Engineering a minibinder against a RidA family protein

The target is a RidA family protein from Actinomycetes.

Target sequence: MTDKHETTTETEHETAGIDRINPEGLHATPGYHHITVVEAGRTAYLSGQCPLDLSGEVVGKGDLDAQIDQVAANALTALNAVGAGPEHVVRSLIHVVSSDEKVLARAWDRLNESVIASAFSTASTLIGVAQLGYPGQLVEVDLTAALPR

Starting binder sequence: GVKVYILEKDEDSSREVVIAKNSEKVQILVYVKNEDGDKDLKSIMFNEDGEAISGGDKETGKLALEALEEALEKNEDIPEDVAEYLIEIVKKFL

Backbone model:
Amino acid sequence: MTDKHETTTETEHETAGIDRINPEGLHATPGYHHITVVEAGRTAYLSGQCPLDLSGEVVGKGDLDAQIDQVAANALTALNAVGAGPEHVVRSLIHVVSSDEKVLARAWDRLNESVIASAFSTASTLIGVAQLGYPGQLVEVDLTAALPR
Amino acid sequence: GVKVYILEKDEDSSREVVIAKNSEKVQILVYVKNEDGDKDLKSIMFNEDGEAISGGDKETGKLALEALEEALEKNEDIPEDVAEYLIEIVKKFL
Repeated sequence: MTDKHETTTETEHETAGIDRINPEGLHATPGYHHITVVEAGRTAYLSGQCPLDLSGEVVGKGDLDAQIDQVAANALTALNAVGAGPEHVVRSLIHVVSSDEKVLARAWDRLNESVIASAFSTASTLIGVAQLGYPGQLVEVDLTAALPR
Repeated sequence: GVKVYILEKDEDSSREVVIAKNSEKVQILVYVKNEDGDKDLKSIMFNEDGEAISGGDKETGKLALEALEEALEKNEDIPEDVAEYLIEIVKKFL
């Protein structure tokens, strides 16, 4: 029904109304699509997901991979609360506290291996920032999802 | 959907285990308070076949197993069949 990576096919009923496009005139991408087109319908705008546990504490200070894992779990929980999954994400913004492109690449790779990996096949932006809002916070992921009909 | 289970949540404990599970992946999050009072996080992720696909060292797996076995014994915090499945895959990882 869904995703087999060696014989990848699009499953129309699970992602109906979402078209992801890499046109011929743009460069190849490492997993994201240049364009995501969404039919009219209900849209969920998630607040930026931060590496906070249920008690509201930043976890994994100094540990980007741990913080990505926490953010991924939080994002998955938020998506499921509105009946969506990572496959319904139509826009992703990834903020990483770093000026080092290797750190950004590591964050991209980790997110693409996470429980929300399919959220990053959509229109995506990855940027390094000087600081995020919680003390010790290294990553924040902002997702928009088109809700299933 | 995602199911989240919180194990070993104890006011005096320096450790907490949280499991996020859906049909494709299981992520086990192990939180341990360090000497400064901050929480460190280690995690292990398993695919639908029960194979570890990211994260995790043997110490993290042992802590997860201990929490799962205790939860199963108490019959609290997690359904028995889910605990038994997770114990099986964590033991294979170890």

None of these binders has been made or assayed, so every structure and every effect on binding is a prediction.

Step 1 makes the mutation Y31F in the starting binder, and predicted affinity falls. Y31, on the binder's third strand, rests against target V59 and Q70 and forms a hydrogen bond with the latter. Phenylalanine keeps the ring but lacks the hydroxyl, and the variant cannot be placed reliably on the target, which suggests that the hydrogen bond matters. The starting binder remains the template, meaning the best design so far, on which each new step is built.

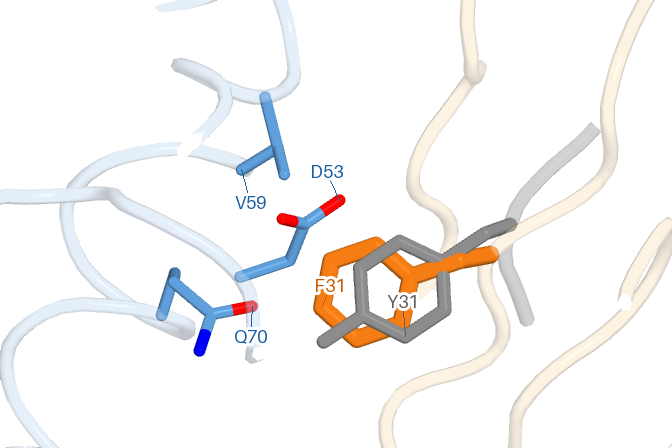
Y31F beside target D53, V59 and Q70, with the old side chain in gray, the new one in orange and target residues in blue. In every panel, a dashed line is a polar contact in that particular model; some don't hold up in repeat predictions, and the text doesn't count them.

Step 2, E24L+K25L, underperforms in silico and is discarded. The binder's loop residue E24 has no lasting contact with the target, but K25, on the third strand, hydrogen-bonds to the backbone of target S114 and leans on target V115. A leucine side chain cannot make that bond. Its loss is one plausible cause, and exposing two greasy side chains is another, but the variant has no dependable binding model to inspect.

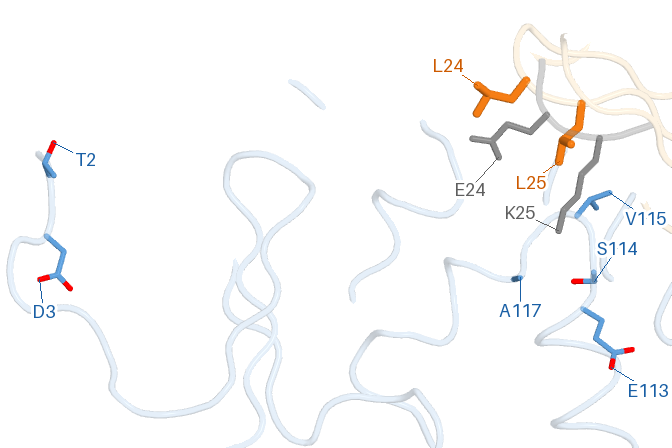
E24L and K25L, with target residues including E113, S114 and V115.

In step 3, I6V+K39Q+L41F, predicted affinity decreases. I6, on the binder's first strand, touches target L54. On the fourth strand, K39 forms a salt bridge with target D53, and L41 fits among target V59, A66 and Q70. Valine shortens the first contact, glutamine removes the charge from the second, and phenylalanine may crowd the third. The variant's placement is uncertain, and any of the three could be responsible. None is kept.

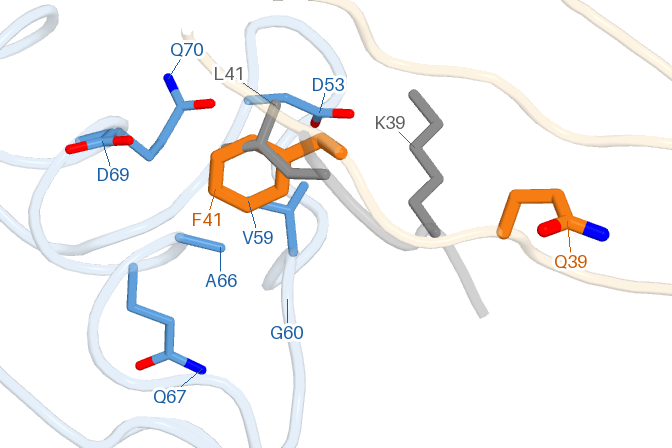
L41F and K39Q laid onto the template's pose, near target D53, V59, A66 and Q70.

Step 4 introduces G1P+S43P, and predicted affinity falls. The binder's terminal G1 only grazes target N80, whereas S43, on the fourth strand, hydrogen-bonds to target D69. Proline has neither a hydroxyl nor a backbone amide hydrogen, and it tends to distort strands. S43P is therefore the likelier cause, although the pair is not separated and no convincing complex emerges. The template stands.

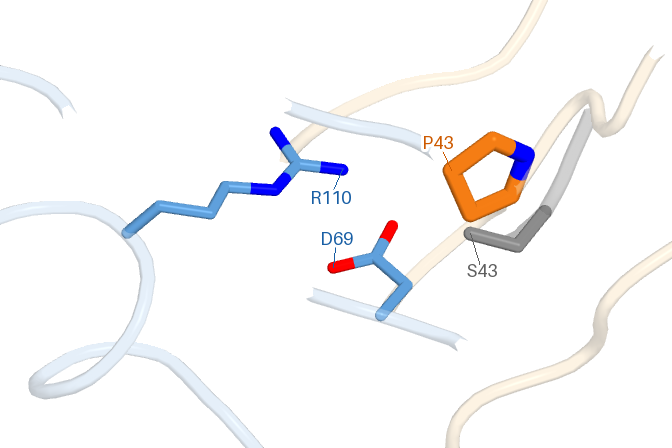
S43P next to target D69 and R110.

Q27L+Y31F+S43G, step 5, underperforms the template in silico. Q27, on the binder's third strand, lies against target D69 and V115. The other two mutations remove the hydroxyls that bond to target Q70 and D69, and glycine may also loosen the strand. The bound arrangement is unresolved and the set is dropped. Since Y31F is unfavorable alone, this says little about leucine at position 27.

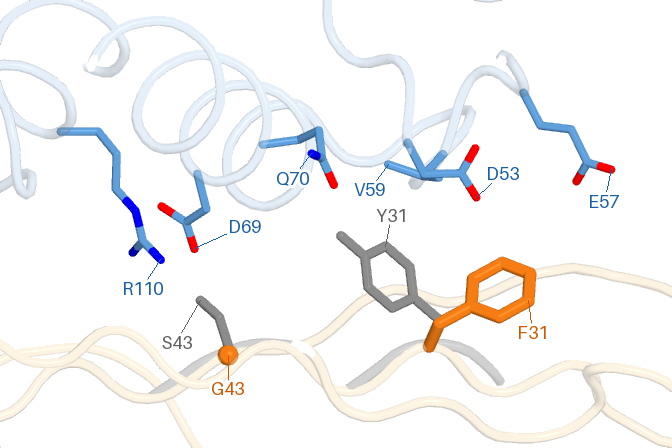
Y31F and S43G overlaid on the template's pose, with target V59, D69, Q70 and R110.

Predicted affinity also decreases in step 6, with V2I+K25A+D38E. In the template, the loop residue V2 nestles against target L76 and N80, K25 bonds to the target backbone, and D38 pairs with target K61. Isoleucine and glutamate preserve the chemistry while adding a carbon each, whereas alanine removes the lysine's reach and charge. A second loss involving K25 hints at its value, but there is no trustworthy pose to confirm this. The variant is set aside.

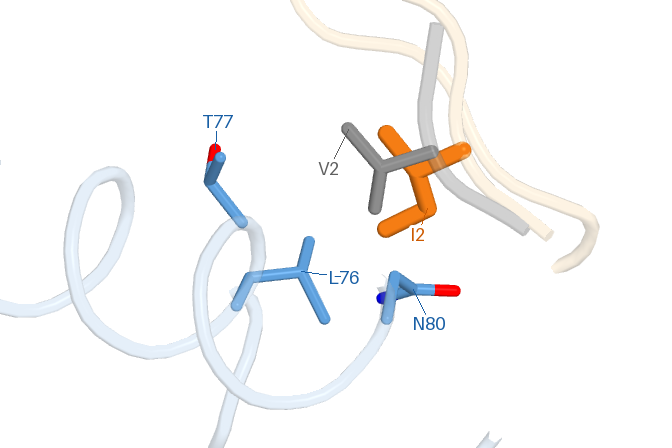
V2I superimposed on the template's pose, beside target L76, T77 and N80.

Step 7 tries V4E+K39F, which underperforms in silico. V4, on the binder's first strand, only brushes target T77, and glutamate puts a charge in place of a good strand former. Phenylalanine at 39 cannot reproduce the lysine's salt bridge with target D53. Either change could explain why the variant finds no well-defined position, and the template is unchanged.

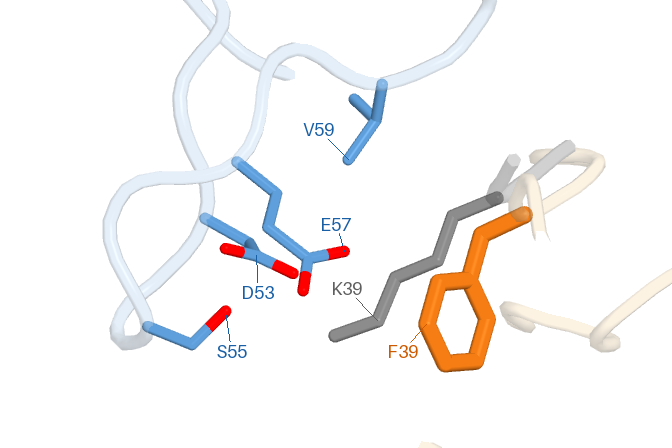
K39F placed on the template's pose, near target D53, S55, E57 and V59.

With K21E+Q27M in step 8, predicted affinity rises. M27 keeps the glutamine's contacts with target D69 and V115 and adds target A73. A flexible, nonpolar side chain plausibly suits this patch of alanine and valine better than an amide does. On the binder's second strand, K21 has no persistent contact and E21 just reaches target L76. The contacts point toward methionine, but a contribution from the charge reversal cannot be excluded. Both mutations enter the template.

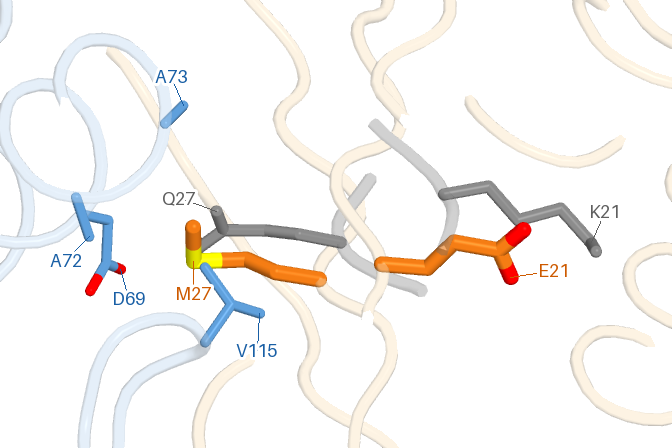
Q27M and K21E, shown with target D69, A72, A73 and V115.

Step 9 applies E21S+L29A+K39I to the new template, and predicted affinity falls sharply. E21 has little contact to lose, but L29, on the third strand, presses on target D69, and K39 supplies the salt bridge to target D53. Alanine removes most of the former side chain and isoleucine removes the charge of the latter, so the costs may add up. No reliable complex is predicted, and the set is rejected. Glutamine, phenylalanine and isoleucine at 39 have now all appeared in poorer variants, though never alone.

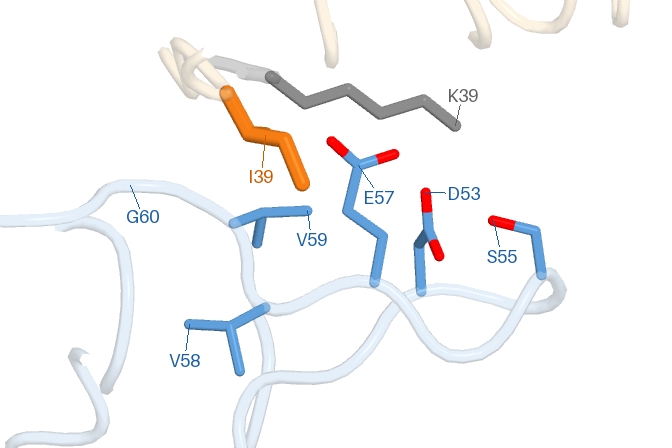
K39I laid onto the template's pose, with target D53, V59 and G60 among the residues drawn.

In step 10, K25L+L41V+S54K underperforms in silico and is not retained. In this template K25 hydrogen-bonds to the backbone of target E113, which a leucine side chain cannot do. Valine at 41 presents a shorter, branched shape to target V59, A66 and Q70, while the binder's S54 lies in a loop with no regular target contact. The pose is uncertain, and because K25L also features in an earlier loss, valine cannot be judged separately.

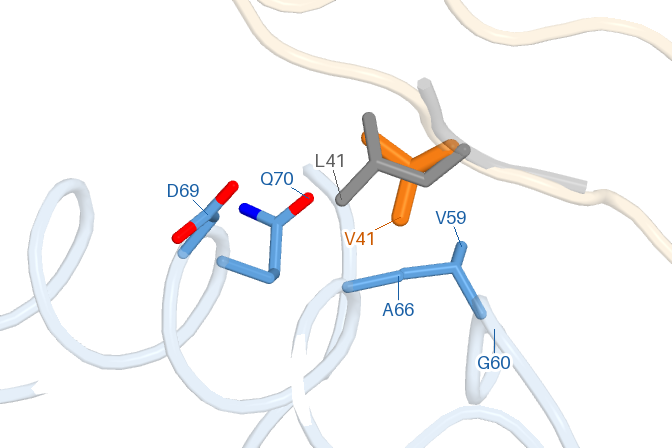
L41V among target V59, G60, A66, D69 and Q70.

Step 11 makes the single mutation L41A, and predicted affinity increases. Where leucine sits firmly against target V59, A66 and Q70, alanine only skims target V59, D63 and A66. Elsewhere, the binder's L29 gains contact with target Q70, M27 loses target A73 and V115, and D38 loses its salt bridge to target K61. These changes are mostly losses and do not explain the gain. One possibility is that a very small side chain lets the sheet settle more comfortably against the target helix, which would fit the poorer variants carrying phenylalanine or valine here. A41 joins the template.

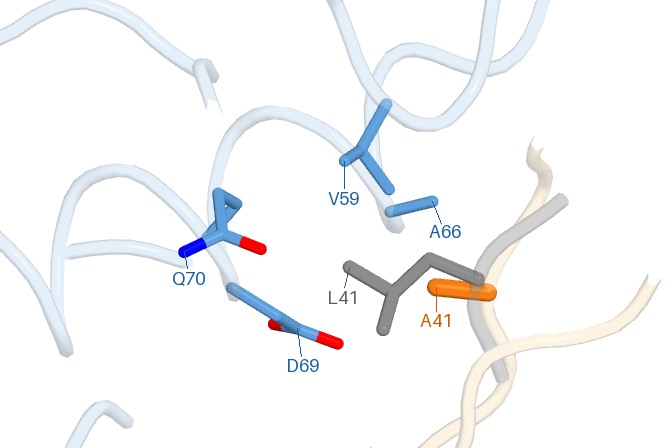
L41A facing target V59, A66, D69 and Q70.

Step 12, E16M+L29M, brings a large decrease in predicted affinity. E16, on the binder's second strand, lies near the like-charged target D53 in the starting design but has no stable contact in the present template. L29 lies across target D69 and Q70, and methionine is a similarly sized, more flexible substitute. The variant cannot be positioned with confidence, and the old contacts offer no clear reason for so large an effect. The pair is discarded.

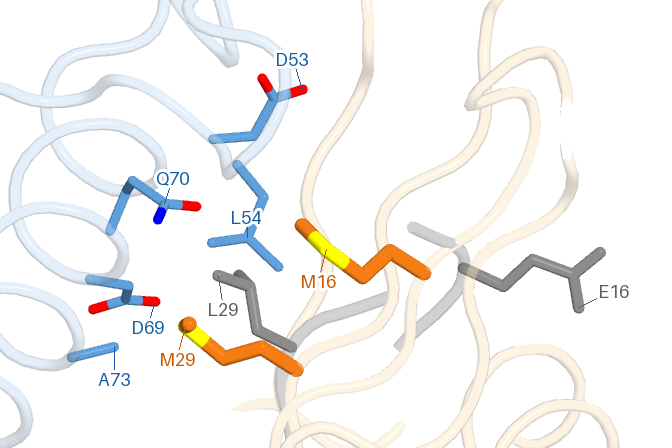
L29M and E16M, with target D53, L54, D69, Q70 and A73.

Step 13 tests N22D+L29M, which underperforms in silico by a wide margin. M29 touches target D69 and Q70 just as leucine does. N22, on the binder's second strand, hydrogen-bonds to the backbone of target V115, whereas D22 hardly meets that residue. Aspartate lacks the amide that can donate a bond to a backbone carbonyl, which may account for the loss. M27 regains target A73 and V115, and D38 regains target K61, but these contacts evidently do not compensate. The template stays.

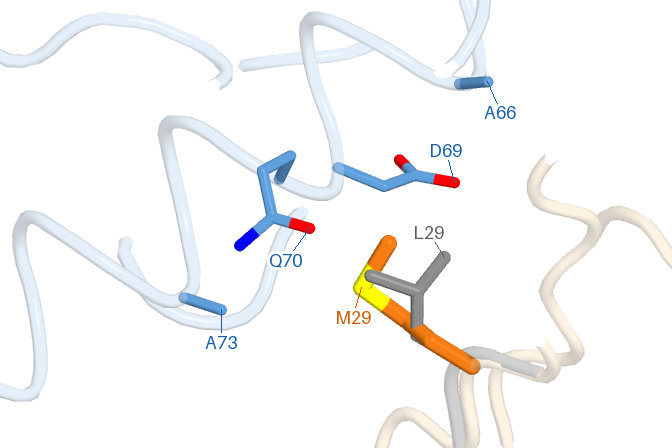
L29M alongside target A66, D69, Q70 and A73.

Predicted affinity falls steeply with I6T+M27Q in step 14. I6 has no consistent contact in this template, and T6 only grazes target L54. Q27 stays against target D69 and adds a hydrogen bond to its backbone. The binder's D38 recovers its salt bridge, but K39 loses a backbone hydrogen bond to target E57 and M45 slips off target S114. Read with step 8, the result suggests that position 27 prefers methionine even when glutamine finds a bonding partner, although I6T may share the cost. Neither mutation is adopted.

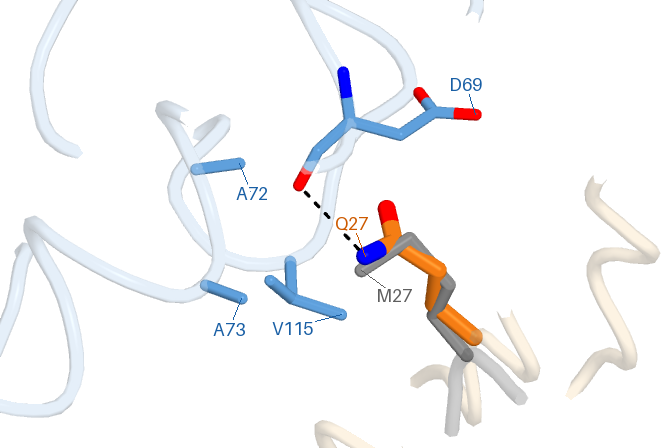
M27Q near target D69, A72, A73 and V115.

Step 15 combines I6T+L29M, and predicted affinity is essentially unchanged, so the template is kept. T6 again brushes target L54, and M29 preserves the contacts with target D69 and Q70. The binder's M45 gains target V115, while S43 loses a hydrogen bond to target R110. This neutral result helps interpret the preceding steps. Unless their effects cancel, I6T and L29M are both tolerated, leaving E16M, N22D and M27Q as the probable causes of those large losses.

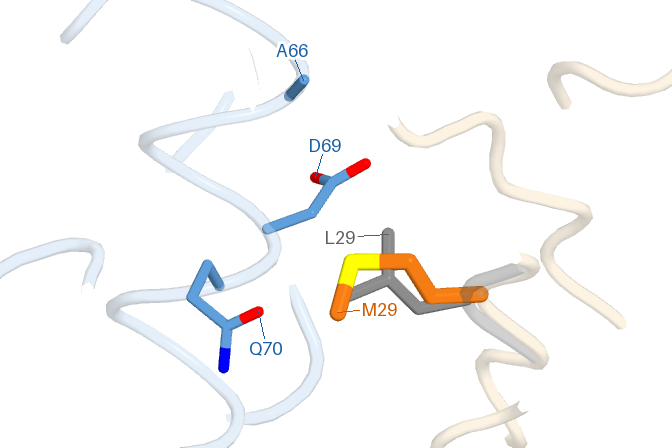
L29M against target A66, D69 and Q70.

In step 16, R15G+L29M+D40Q outperforms the template in silico. D40, on the binder's fourth strand, sits close to target D63, where the two negative charges should repel. Neutral Q40 instead rests on target G60 and hydrogen-bonds to the backbone of target K61. Glycine at loop position 15 gives up the arginine's contact with target L54, and M29 keeps the same partners as leucine. M45 and S43 change contacts as in step 15. Trading repulsion for a hydrogen bond is an attractive explanation, but no variant isolates D40Q. All three mutations are carried forward.

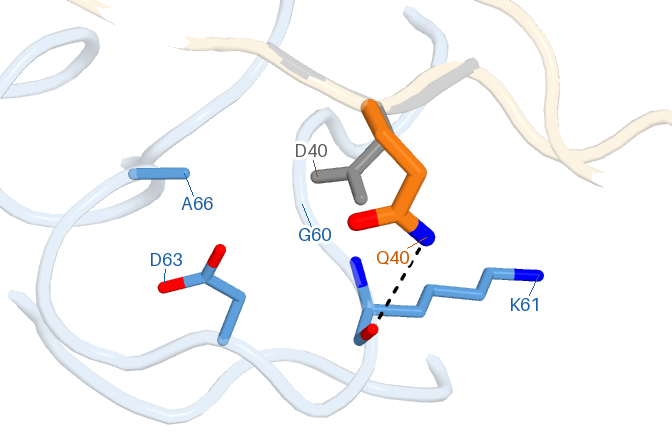
D40Q beside target G60, K61, D63 and A66.

Step 17 makes M29L+M45V, and predicted affinity decreases. Leucine at 29 still meets target D69 and Q70. M45, on the binder's fourth strand, reaches target S114 and V115, whereas the shorter valine makes only glancing contact with target E113. M27 picks up target V115, apparently without making up the difference. Since leucine and methionine seem nearly interchangeable at 29 in step 15, the lost reach at 45 is the more likely cause. The pair is rejected.

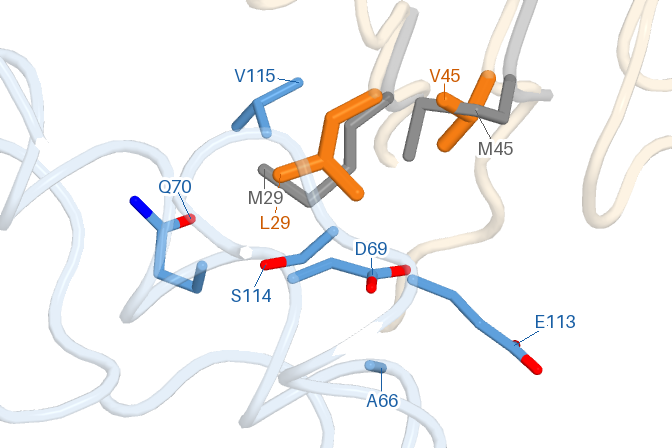
M29L and M45V, with target D69, Q70, E113, S114 and V115.

The best design overall is the template from step 16, which carries R15G+K21E+Q27M+L29M+D40Q+L41A. Its predicted affinity is far higher than that of the starting binder, and its interface is modelled with confidence.

Final binder sequence: GVKVYILEKDEDSSGEVVIAENSEKVMIMVYVKNEDGDKQAKSIMFNEDGEAISGGDKETGKLALEALEEALEKNEDIPEDVAEYLIEIVKKFL

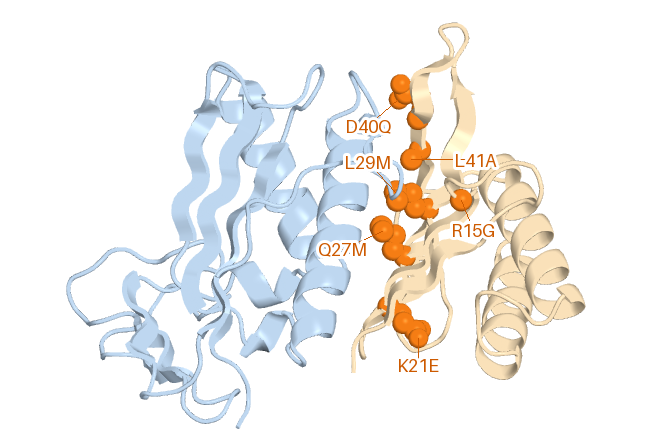
The final complex, with the target in pale blue, the binder in pale orange and side chains that differ from the start as orange spheres.

Against this target, the predictions favor a sheet that covers the helix from target A66 to N80 and makes polar contacts with the flanking loops. Nonpolar side chains supply much of the packing: the binder's V2 and V4 on target L76, I6 on target L54, A20 on target A73 and V115, M27 on target D69, and M45 on target S114 and V115. Long, flexible methionine appears preferable at binder positions 27 and 45, and either leucine or methionine serves at 29. At 41, a single mutation favors small alanine over leucine.

The favored polar contacts are equally specific. The binder's Y31 bonds to target Q70, and removing its hydroxyl alone lowers predicted affinity. With less certainty, because the mutations come in groups, the predictions favor K39 opposite target D53, S43 opposite target D69, and the hydrogen bond donors N22 and K25 against the backbone of target V115 and E113. They also favor neutral Q40 beside target G60 and K61. They argue against an acidic side chain at binder position 22 or 40, an uncharged one at 39, proline or glycine at 43, and, for reasons the contacts do not reveal, methionine at 16.